A lysine on a strand near the target's N-terminus stands out in this site: a positive charge among acidic neighbours, beside a helical stretch that offers both polar and hydrophobic surface. The target is glutathione S-transferase 1 from Enterobius vermicularis, and the binder is a nanobody. Every structure and every effect on binding described here comes from computer modelling, and none has been measured.

Target sequence: MPHYKLVYFNIRALGEGIRLLFAYSGTQFEDVRISREEWPNLKPTMPFKQIPILDVDGIIIPQSAAICRYLGKQFGLVPECPIEAALVDAVFDAHKDFYTASAPYLKIVYGYIEGDKDKQLKECAIPARDKYFPGLVQFLKNADSGYLVGKKITWADIYIADHLTTIEECFPNMFDGYPKVKEFCERILEIPQLKKWIQERPKVPY

Starting nanobody: QVQLVESGGGLVQVGGSLRLSCVVSGSVSNILMIGWYRQAPGKRREMVADIYSNGRIDYAGSVKGRFTISRDNAKKTSYLQMNNVKPEDTGVYYCRLWAAGDYWGQGTQVTVSS

The two are predicted to dock like this:
């Protein structure tokens, strides 16, 4: 069994879905939470000057999506069917597009930039949600399993359910008009291993 | 330039003890992490222990309770105390450093004999 070290900030954001993959599989990992004071000194060490990274016995894997795909394969959370695997990648890429489109709003709410949060909610975050969530509803309907793709849970179910629930904490009425997306997030996060992690994890703003 | 020099390796009997040292030389500030890794013949490298500037320590499950990592910041040195050694502890032990870069030492051989 490799030694896994996840290096990220003490926040959920792009790292928590990865932590939940470990929790789901019952695999031990070193959960390294870097402070903002430590980050400038660590940053030049990182392959793309970014975190999260996953260190596997001294080999650094960067990029949160790549980390999730690697762990998904290790933990049996990637479909064997190539078309289903592509659909998992597609729904995750759509999630990244939603996150990127929502960033003008999220950066203000998280305190990284100044700006008009009400304007950015209306002009960026809500339109991004309305572009993305209908697709999620269709993925859930097509799978007809409670999961986004196929009949078995995938890494994308875990990552997306966590990240949407985190964003919802600062996105008023995010699930209004989309009860199936809310139900999906709740269903995934009520899985016993994930629920246990969520109850025991450090309490952080986002 | 930053250099890591491991020492203290050698032959040790099963159940015995050995202490490894890693000295960091060169212009280094803000050391975040010092770690120990090992590689047995024909096997991939594996993490053994690491210690962070904030005092966090982690161990591989195979060595927990038997090995102790420590650091002396004044001497820029890390120690790995290996107690109750087993044949599977045989290998080359490498020091690793995170300090505005990811640095590795050349390694020191540990051989556990019965």
């Amino acid at each position: 069994m490799p030694h896994y070290k996840l290096v990220y900030f003490n926040i959920r954001a792009l790292g928590e879905g990865i932590r939940l993959l470990f929790a789901y599989s019952g695999t031990q990992f070193e959960d390294v939470r870097i402070s903002r004071e430590e980050w400038p000194n660590l940053k030049p060490t990182m392959p793309f000057k970014q975190i999260p990274i996953l260190d596997v016995d001294g080999i650094i894997i960067p990029q949160s999506a790549a980390i999730c795909r690697y762990l998904g394969k290790q933990f049996g959370l990637v479909p064997e069917c190539p078309i289903e695997a592509a659909l998992v990648d597609a729904v995750f890429d759509a999630h990244k597009d939603f996150y990127t489109a929502s960033a003008p709003y999220l950066k203000i709410v998280y305190g990284y930039i100044e700006g008009d949060k009400d304007k950015q909610l209306k002009e960026c975050a809500i339109p991004a949600r309305d572009k993305y969530f209908p697709g999620l509803v269709q993925f859930l309907k097509n799978a007809d399993s409670g999961y986004l793709v196929g009949k078995k849970i995938t890494w994308a179910d875990i990552y997306i359910a966590d990240h949407l629930t985190t964003i919802e904490e600062c996105f008023p009425n995010m699930f209004d008009g989309y009860p199936k997306v809310k139900e999906f997030c709740e269903r995934i996060l009520e899985i016993p291993q994930l629920k246990k992690w969520i109850q025991e994890r450090p309490k952080v703003p986002y | 330039q930053v250099q890591l020099v491991e020492s203290g390796g050698g032959l040790v009997q099963v159940g015995g003890s050995l202490r490894l040292s890693c000295v960091v030389s060169g212009s280094v500030s803000n050391i975040l992490m010092i770690g120990w890794y090992r590689q047995a013949p024909g096997k991939r490298r594996e993490m053994v222990a690491d210690i962070y500037s904030n005092g966090r320590i982690d161990y591989a499950g195979s060595v927990k309770g038997r090995f102790t990592i420590s650091r002396d910041n004044a001497k820029k040195t890390s120690y790995l105390q290996m107690n109750n050694v087993k044949p599977e502890d045989t290998g080359v032990y490498y020091c690793r450093l995170w300090a505005a870069g990811d640095y590795w030492g050349q390694g020191t051989q540990v051989t556990v004999s019965s």

Numbering runs sequentially along each chain and follows no antibody scheme. Substitutions are always in the binder, and each trial is compared with the working design, the best one so far.

At the start, the binder's Asp50 forms a salt bridge with that lysine, target Lys5. The binder's CDR3 loop lies against target Asn41, Leu42 and Thr45, while its framework meets the target loop at Asp57 and Gly58.

Trial 1. Does predicted binding go down after R96Q, in CDR3?

Result: Yes, steeply. Binder Arg96 forms a salt bridge with target Asp55 and rests on Gly58, although it also sits near the like charge of Lys5. With glutamine, the model finds no reliable pose. Neutral glutamine cannot form the salt bridge, which probably matters more than relieving the repulsion.

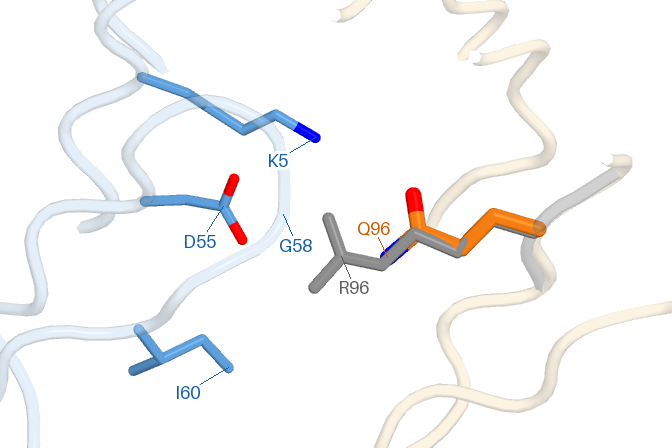
R96Q laid onto the earlier pose near target Lys5, Asp55 and Gly58, with the old side chain gray, the new one orange and target residues blue. Only one of the repeated predictions is pictured each time, with dashes for its possible hydrogen bonds; a bond that most other predictions lack is treated as absent in the text.

Trial 2. Is A100G, in CDR3, predicted to bind at least as well as the working design?

Result: Yes, it surpasses it, and A100G is carried forward. Binder Ala100 makes a backbone-to-backbone hydrogen bond with target Asn41, whereas glycine only brushes Asn41, Pro44 and Thr45. Binder Trp98 also loses its contact with target Lys5. These contacts do not explain the gain, though glycine may let the loop bend more comfortably.

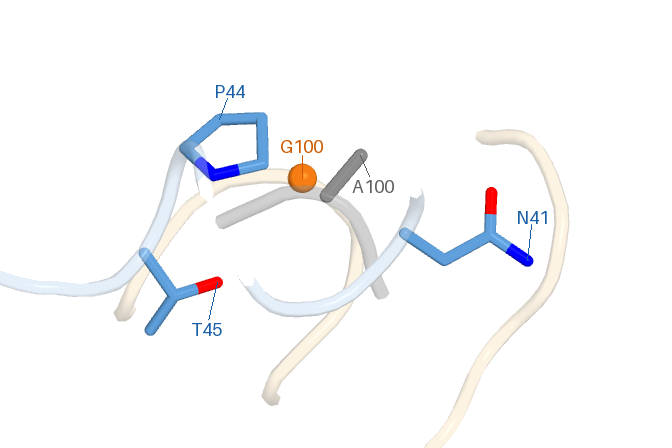
A100G beside target Asn41, Pro44 and Thr45.

Trial 3. Would G100M be worth keeping for binding?

Result: No, predicted binding declines sharply. Binder Gly100 lies lightly against the target helix around Asn41 and Thr45, and methionine in its place leaves no dependable model of the complex. A long side chain may crowd this close approach or restrict the loop's shape.

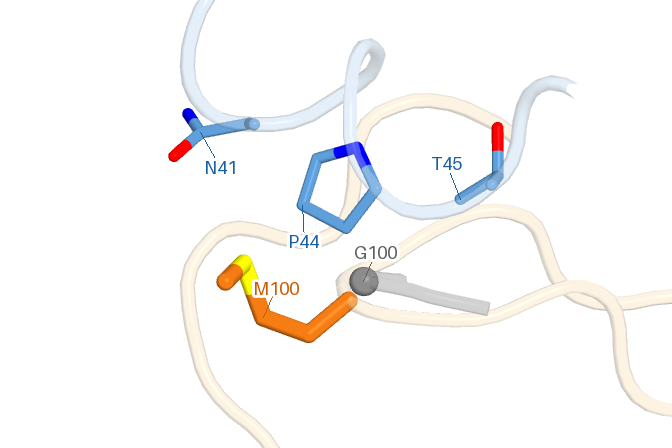
G100M with target Asn41, Pro44 and Thr45.

Trial 4. What does D102E, in CDR3, do to predicted affinity?

Result: It lowers it greatly. Binder Asp102 only grazes target Thr45 and Ile60, yet the glutamate variant has no convincing placement. The charge is unchanged and the side chain just one carbon longer, so the contacts leave this loss unexplained.

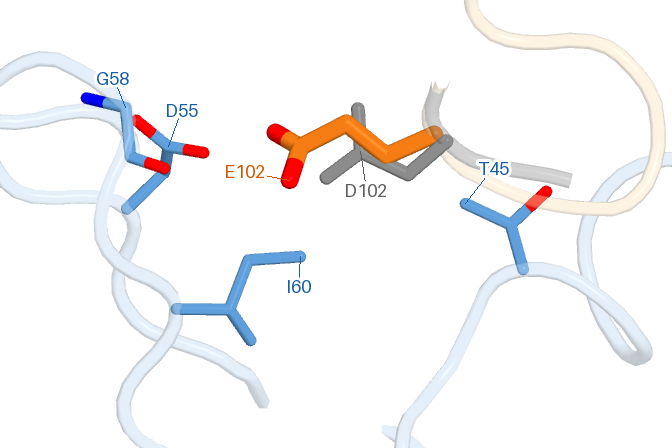
D102E laid onto the earlier pose near target Thr45, Asp55 and Ile60.

Trial 5. Does modelled binding weaken with D58Y, in CDR2?

Result: No, it strengthens greatly, and D58Y joins the working design. Binder Asp58 sits against target Glu30, placing negative charges together. Tyrosine keeps that contact without the charge and also reaches target His3. Elsewhere, binder Tyr52 gains a hydrogen bond to Glu30, Trp98 trades target Met46 for Lys5, and Gly100 bonds to the backbone of target Asn41. Removing the repulsion while adding a broad ring plausibly lets the whole interface settle.

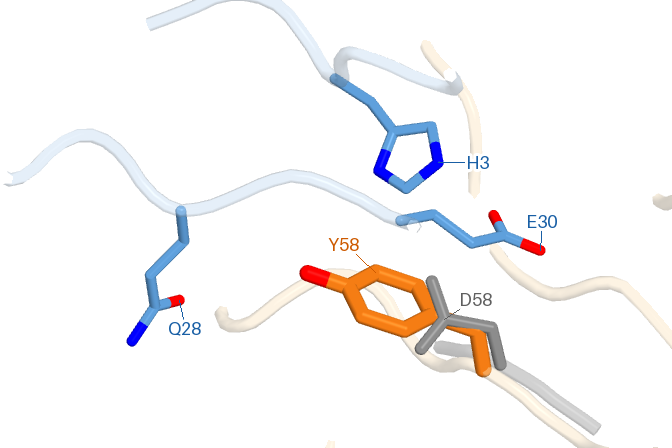
D58Y next to target His3, Gln28 and Glu30.

Trial 6. Does W98F, in CDR3, match the working design in predicted binding?

Result: No, it falls far short. Binder Trp98 covers target Lys5, Val7, Leu42 and Thr45, and phenylalanine yields no trustworthy pose. With the surrounding loops as they stand, the smaller ring may fill this largely hydrophobic patch too poorly.

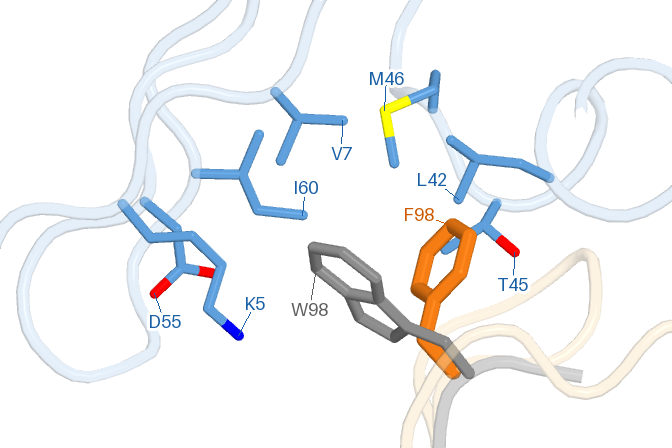
W98F laid onto the earlier pose among target Lys5, Val7, Leu42 and Thr45.

Trial 7. Would S29V, Y52E and W98T together be worth adopting?

Result: No, computed binding drops heavily, and the binder finds no settled position. Its Ser29, in CDR1, has no lasting target contact to lose. Its Tyr52, in CDR2, hydrogen-bonds to target Lys5 and Glu30 and leans on Val32, so glutamate there could bring a negative charge close to Glu30. Threonine also removes the large ring of binder Trp98. Either change could be costly, but this trial cannot separate them.

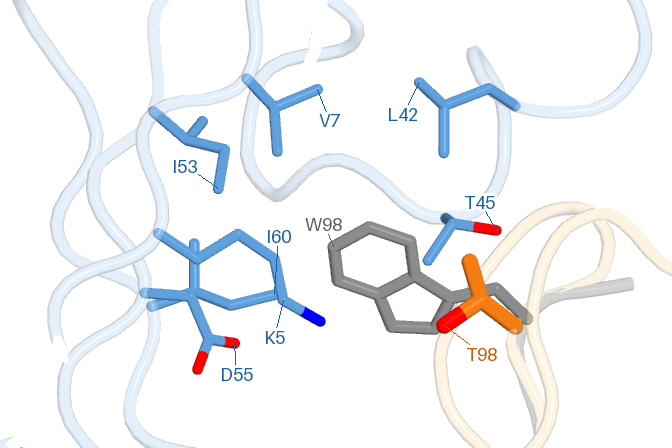
W98T laid onto the earlier pose near target Lys5, Val7, Leu42 and Thr45.

Trial 8. What do S53I, Y58D and G100A do to predicted affinity?

Result: They lower it sharply, leaving no credible pose. Binder Ser53, in CDR2, has only a faint contact with target Glu38. The other substitutions undo the earlier gains, restoring the acid that faced target Glu30 and the alanine beside target Asn41. Those reversals probably contribute, and the effect of isoleucine alone is unknown.

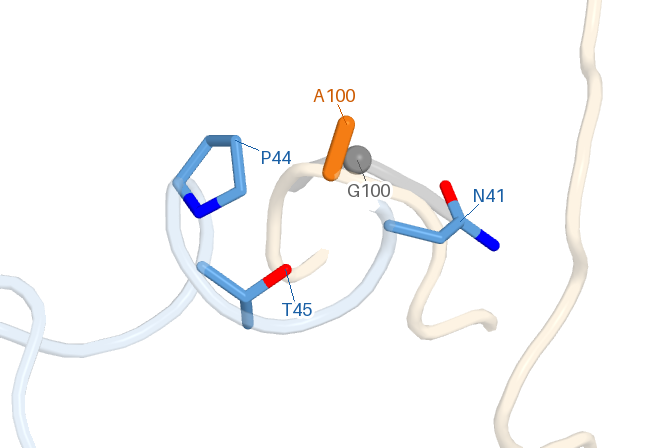
G100A laid onto the earlier pose by target Asn41, Pro44 and Thr45.

Trial 9. Does predicted binding go down with N30H, W98F and A99G combined?

Result: No, it goes up, and all three are carried forward. In CDR1, binder Asn30 contacts only target Asn41, while histidine hydrogen-bonds to Glu38 and lies against Glu38, Asn41 and Leu42. Binder Phe98 leaves the tryptophan's contacts with target Lys5, Val7 and Leu42, keeping Thr45 and adding Met46 and Ile60. Binder Ala99 only skims target Asn41, but Gly99 makes a backbone hydrogen bond to Thr45, as Gly100 now does too.

Elsewhere, binder Tyr37 replaces Tyr52 in hydrogen-bonding to target Lys5, binder Arg56 loses its bond to the backbone of target Asp31, and binder Tyr58 leaves target His3. W98F does badly alone, so its new neighbours may let the ring find a different seat. No single substitution can take the credit.

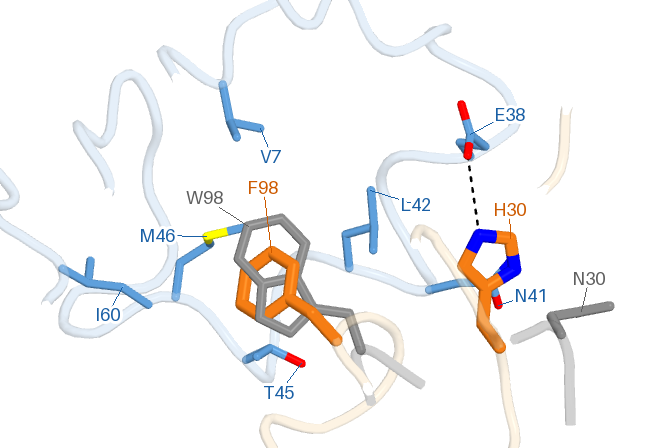
W98F and N30H with target Glu38, Asn41, Leu42, Thr45, Met46 and Ile60.

Trial 10. Is the variant with M33R, G99T and G100K predicted to equal the working design?

Result: No, it is far weaker and cannot be placed reliably. Binder Met33, in CDR1, just reaches target Lys5, where arginine could add charge repulsion. Binder Gly99 and Gly100 both bond through their backbones to target Thr45, an arrangement that larger residues might disrupt. The individual effects remain unresolved.

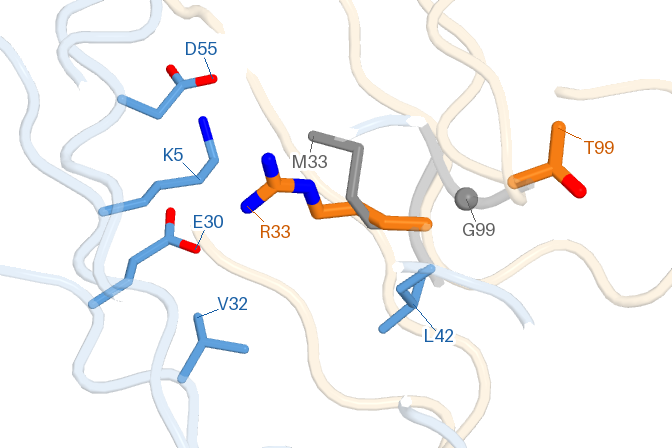
M33R and G99T laid onto the earlier pose near target Lys5, Glu30, Val32 and Leu42.

Trial 11. Would Y52V, in CDR2, be worth keeping for binding?

Result: Not especially; predicted binding barely changes, and tyrosine stays. Binder Tyr52 hydrogen-bonds to target Glu30 and presses against Glu30 and Val32, both of which valine scarcely reaches. Meanwhile, binder Leu32 gains contact with target Val7 and Ile34. This new hydrophobic packing may offset the loss.

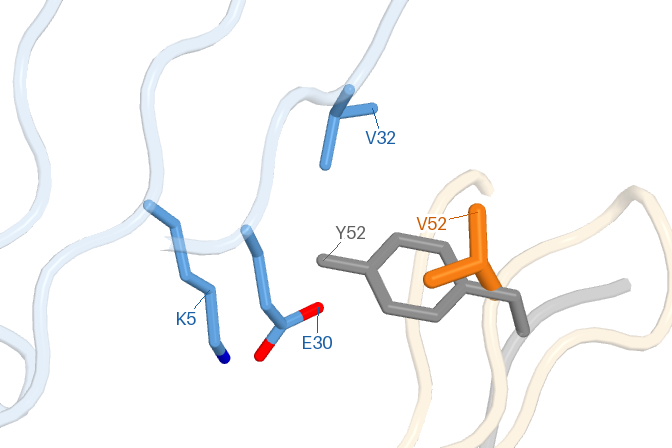
Y52V near target Lys5, Glu30 and Val32.

Trial 12. What does Y58D alone do to computed affinity?

Result: It lowers it greatly. Binder Tyr58 rests on target Glu30, and aspartate keeps the contact but brings back the like charge. Binder Tyr52 gains a hydrogen bond and packing with target Lys5, while Tyr37 loses its bond there and His30 loses target Glu38. Together with trial 5, this suggests that an acid is poorly suited to facing Glu30 from this position.

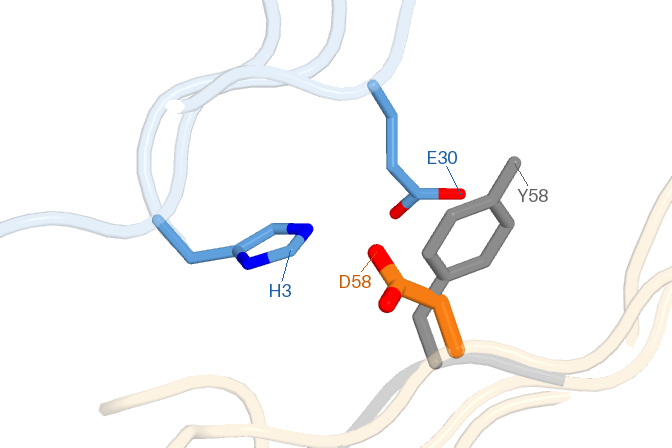
Y58D beside target His3 and Glu30.

Trial 13. Is binding expected to fall after H30K, Y58A and R96P?

Result: Yes, by a wide margin, and no clear pose emerges. The substitutions remove the binder's histidine ring at target Glu38, its tyrosine ring at Glu30 and its salt bridge to Asp55. Proline may also distort the base of CDR3. Losing Arg96 is very costly in trial 1, but blame here cannot be divided.

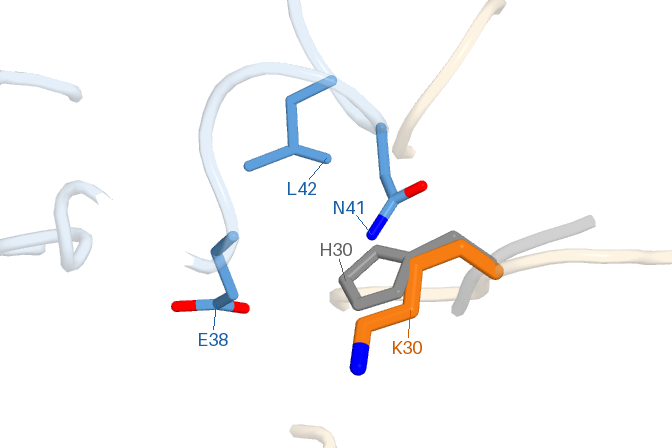
H30K laid onto the earlier pose by target Glu38, Asn41 and Leu42.

Trial 14. Do H30F, F98Y and D102N together keep predicted binding at least level?

Result: No, it falls far below, with no reliable model of the interface. Phenylalanine cannot make the hydrogen bond from binder His30 to target Glu38. Tyrosine adds a hydroxyl where binder Phe98 meets target Thr45, Met46 and Ile60, and asparagine removes the charge of binder Asp102, which lies at the edge of Thr45 and Ile60. Any of these could contribute.

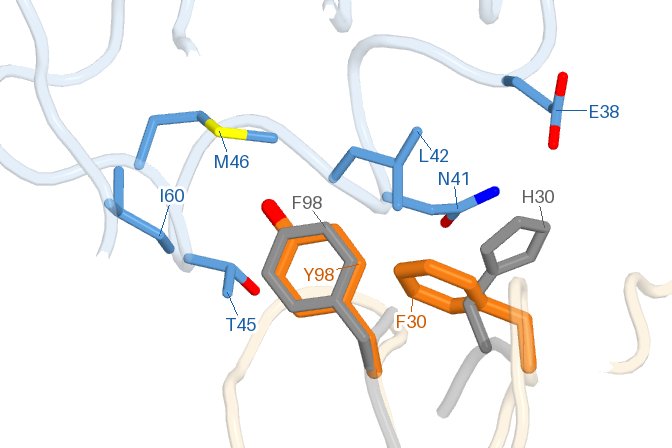
H30F and F98Y laid onto the earlier pose near target Glu38, Leu42, Met46 and Ile60.

Trial 15. Would G100L be worth adopting for binding?

Result: No, modelled binding declines steeply. Binder Gly100 makes a backbone hydrogen bond to target Thr45, and the leucine variant has no dependable pose. Alanine is less favored than glycine here, and methionine and leucine both do very badly, suggesting that the position needs minimal bulk or a flexible backbone.

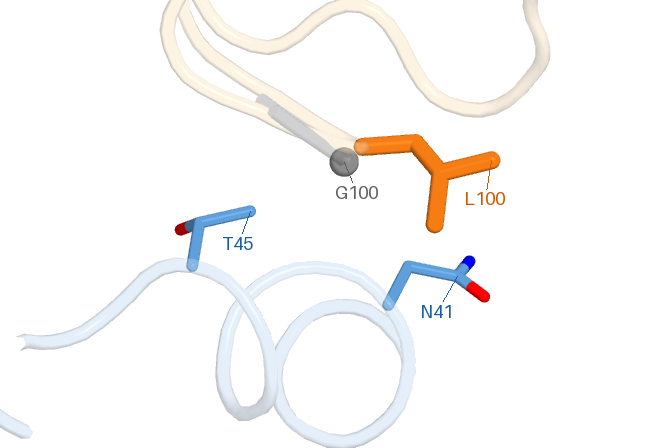
G100L with target Asn41 and Thr45.

Trial 16. What does D50E, in CDR2, do to predicted affinity?

Result: It lowers it sharply. Binder Asp50 lies against target Lys5 and forms a salt bridge with it, despite the nearby like charge of Glu30. Glutamate keeps the bridge, escapes that repulsion and hydrogen-bonds to target His3. Binder Ser29, Tyr52 and Arg56 also gain polar contacts, with target Asn41, Lys5 and Glu30 respectively. However, binder His30 loses its bond to target Glu38 and its packing on Asn41 and Leu42. The longer acid may shift the binder at the expense of CDR1, so added polar contacts need not mean a better fit.

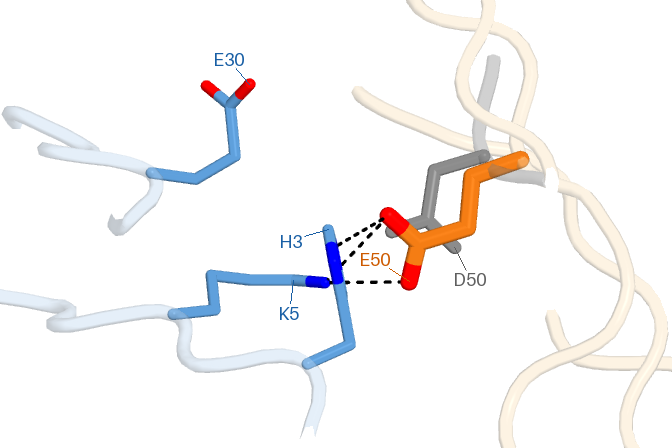
D50E among target His3, Lys5 and Glu30.

Trial 17. Does predicted binding go down after G101R, in CDR3?

Result: Yes, a long way. Arginine keeps the backbone hydrogen bond that binder Gly101 makes to target Thr45, but neighbouring Gly99 loses its own, and binder His30 parts from target Glu38. The large side chain probably disturbs how the loop sits, with effects reaching CDR1.

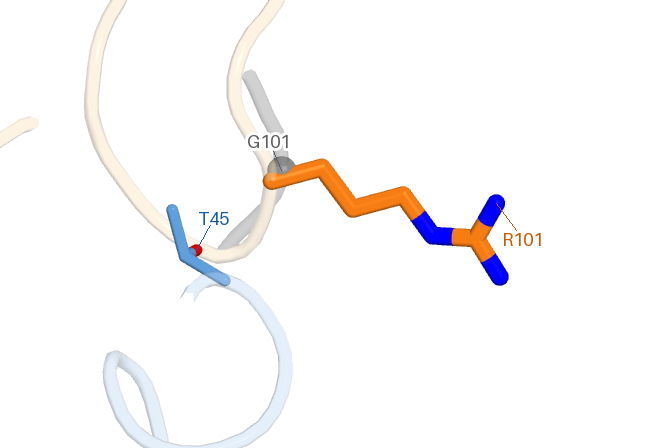
G101R next to target Thr45.

The best design overall comes from trial 9 and carries N30H, D58Y, W98F, A99G and A100G. It is predicted to bind far better than the start, with a confidently modelled interface.

Final nanobody: QVQLVESGGGLVQVGGSLRLSCVVSGSVSHILMIGWYRQAPGKRREMVADIYSNGRIYYAGSVKGRFTISRDNAKKTSYLQMNNVKPEDTGVYYCRLFGGGDYWGQGTQVTVSS

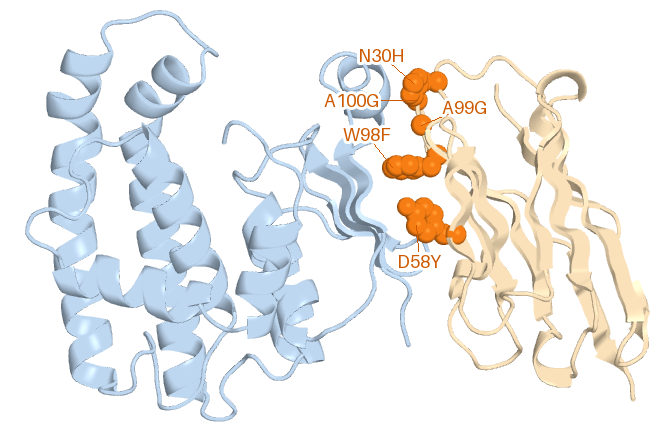
The final complex, with the target pale blue, the binder pale orange and side chains that differ from the start as orange spheres.

For this target, the predictions favor a binder with Arg96 paired to target Asp55, a short acid at position 50 paired to target Lys5, and an uncharged ring at position 58 against target Glu30. They favor glycines at binder positions 99 to 101, whose backbones bond to target Thr45. Alongside these, binder Phe98 covers target Met46 and Ile60, and binder His30 bonds to target Glu38, although Phe98, His30 and Gly99 are supported only as a set. In the framework, binder Tyr37 bonds to target Lys5, while Arg45, Met47 and Trp104 meet the target loop at Asp57 and Gly58; these positions remain untested. Binder position 52 accepts either tyrosine or valine.

The predictions argue against an acid at binder position 58, bulk at 100 or 101, loss of the charge at 96, and lengthening Asp50 or Asp102 to glutamate.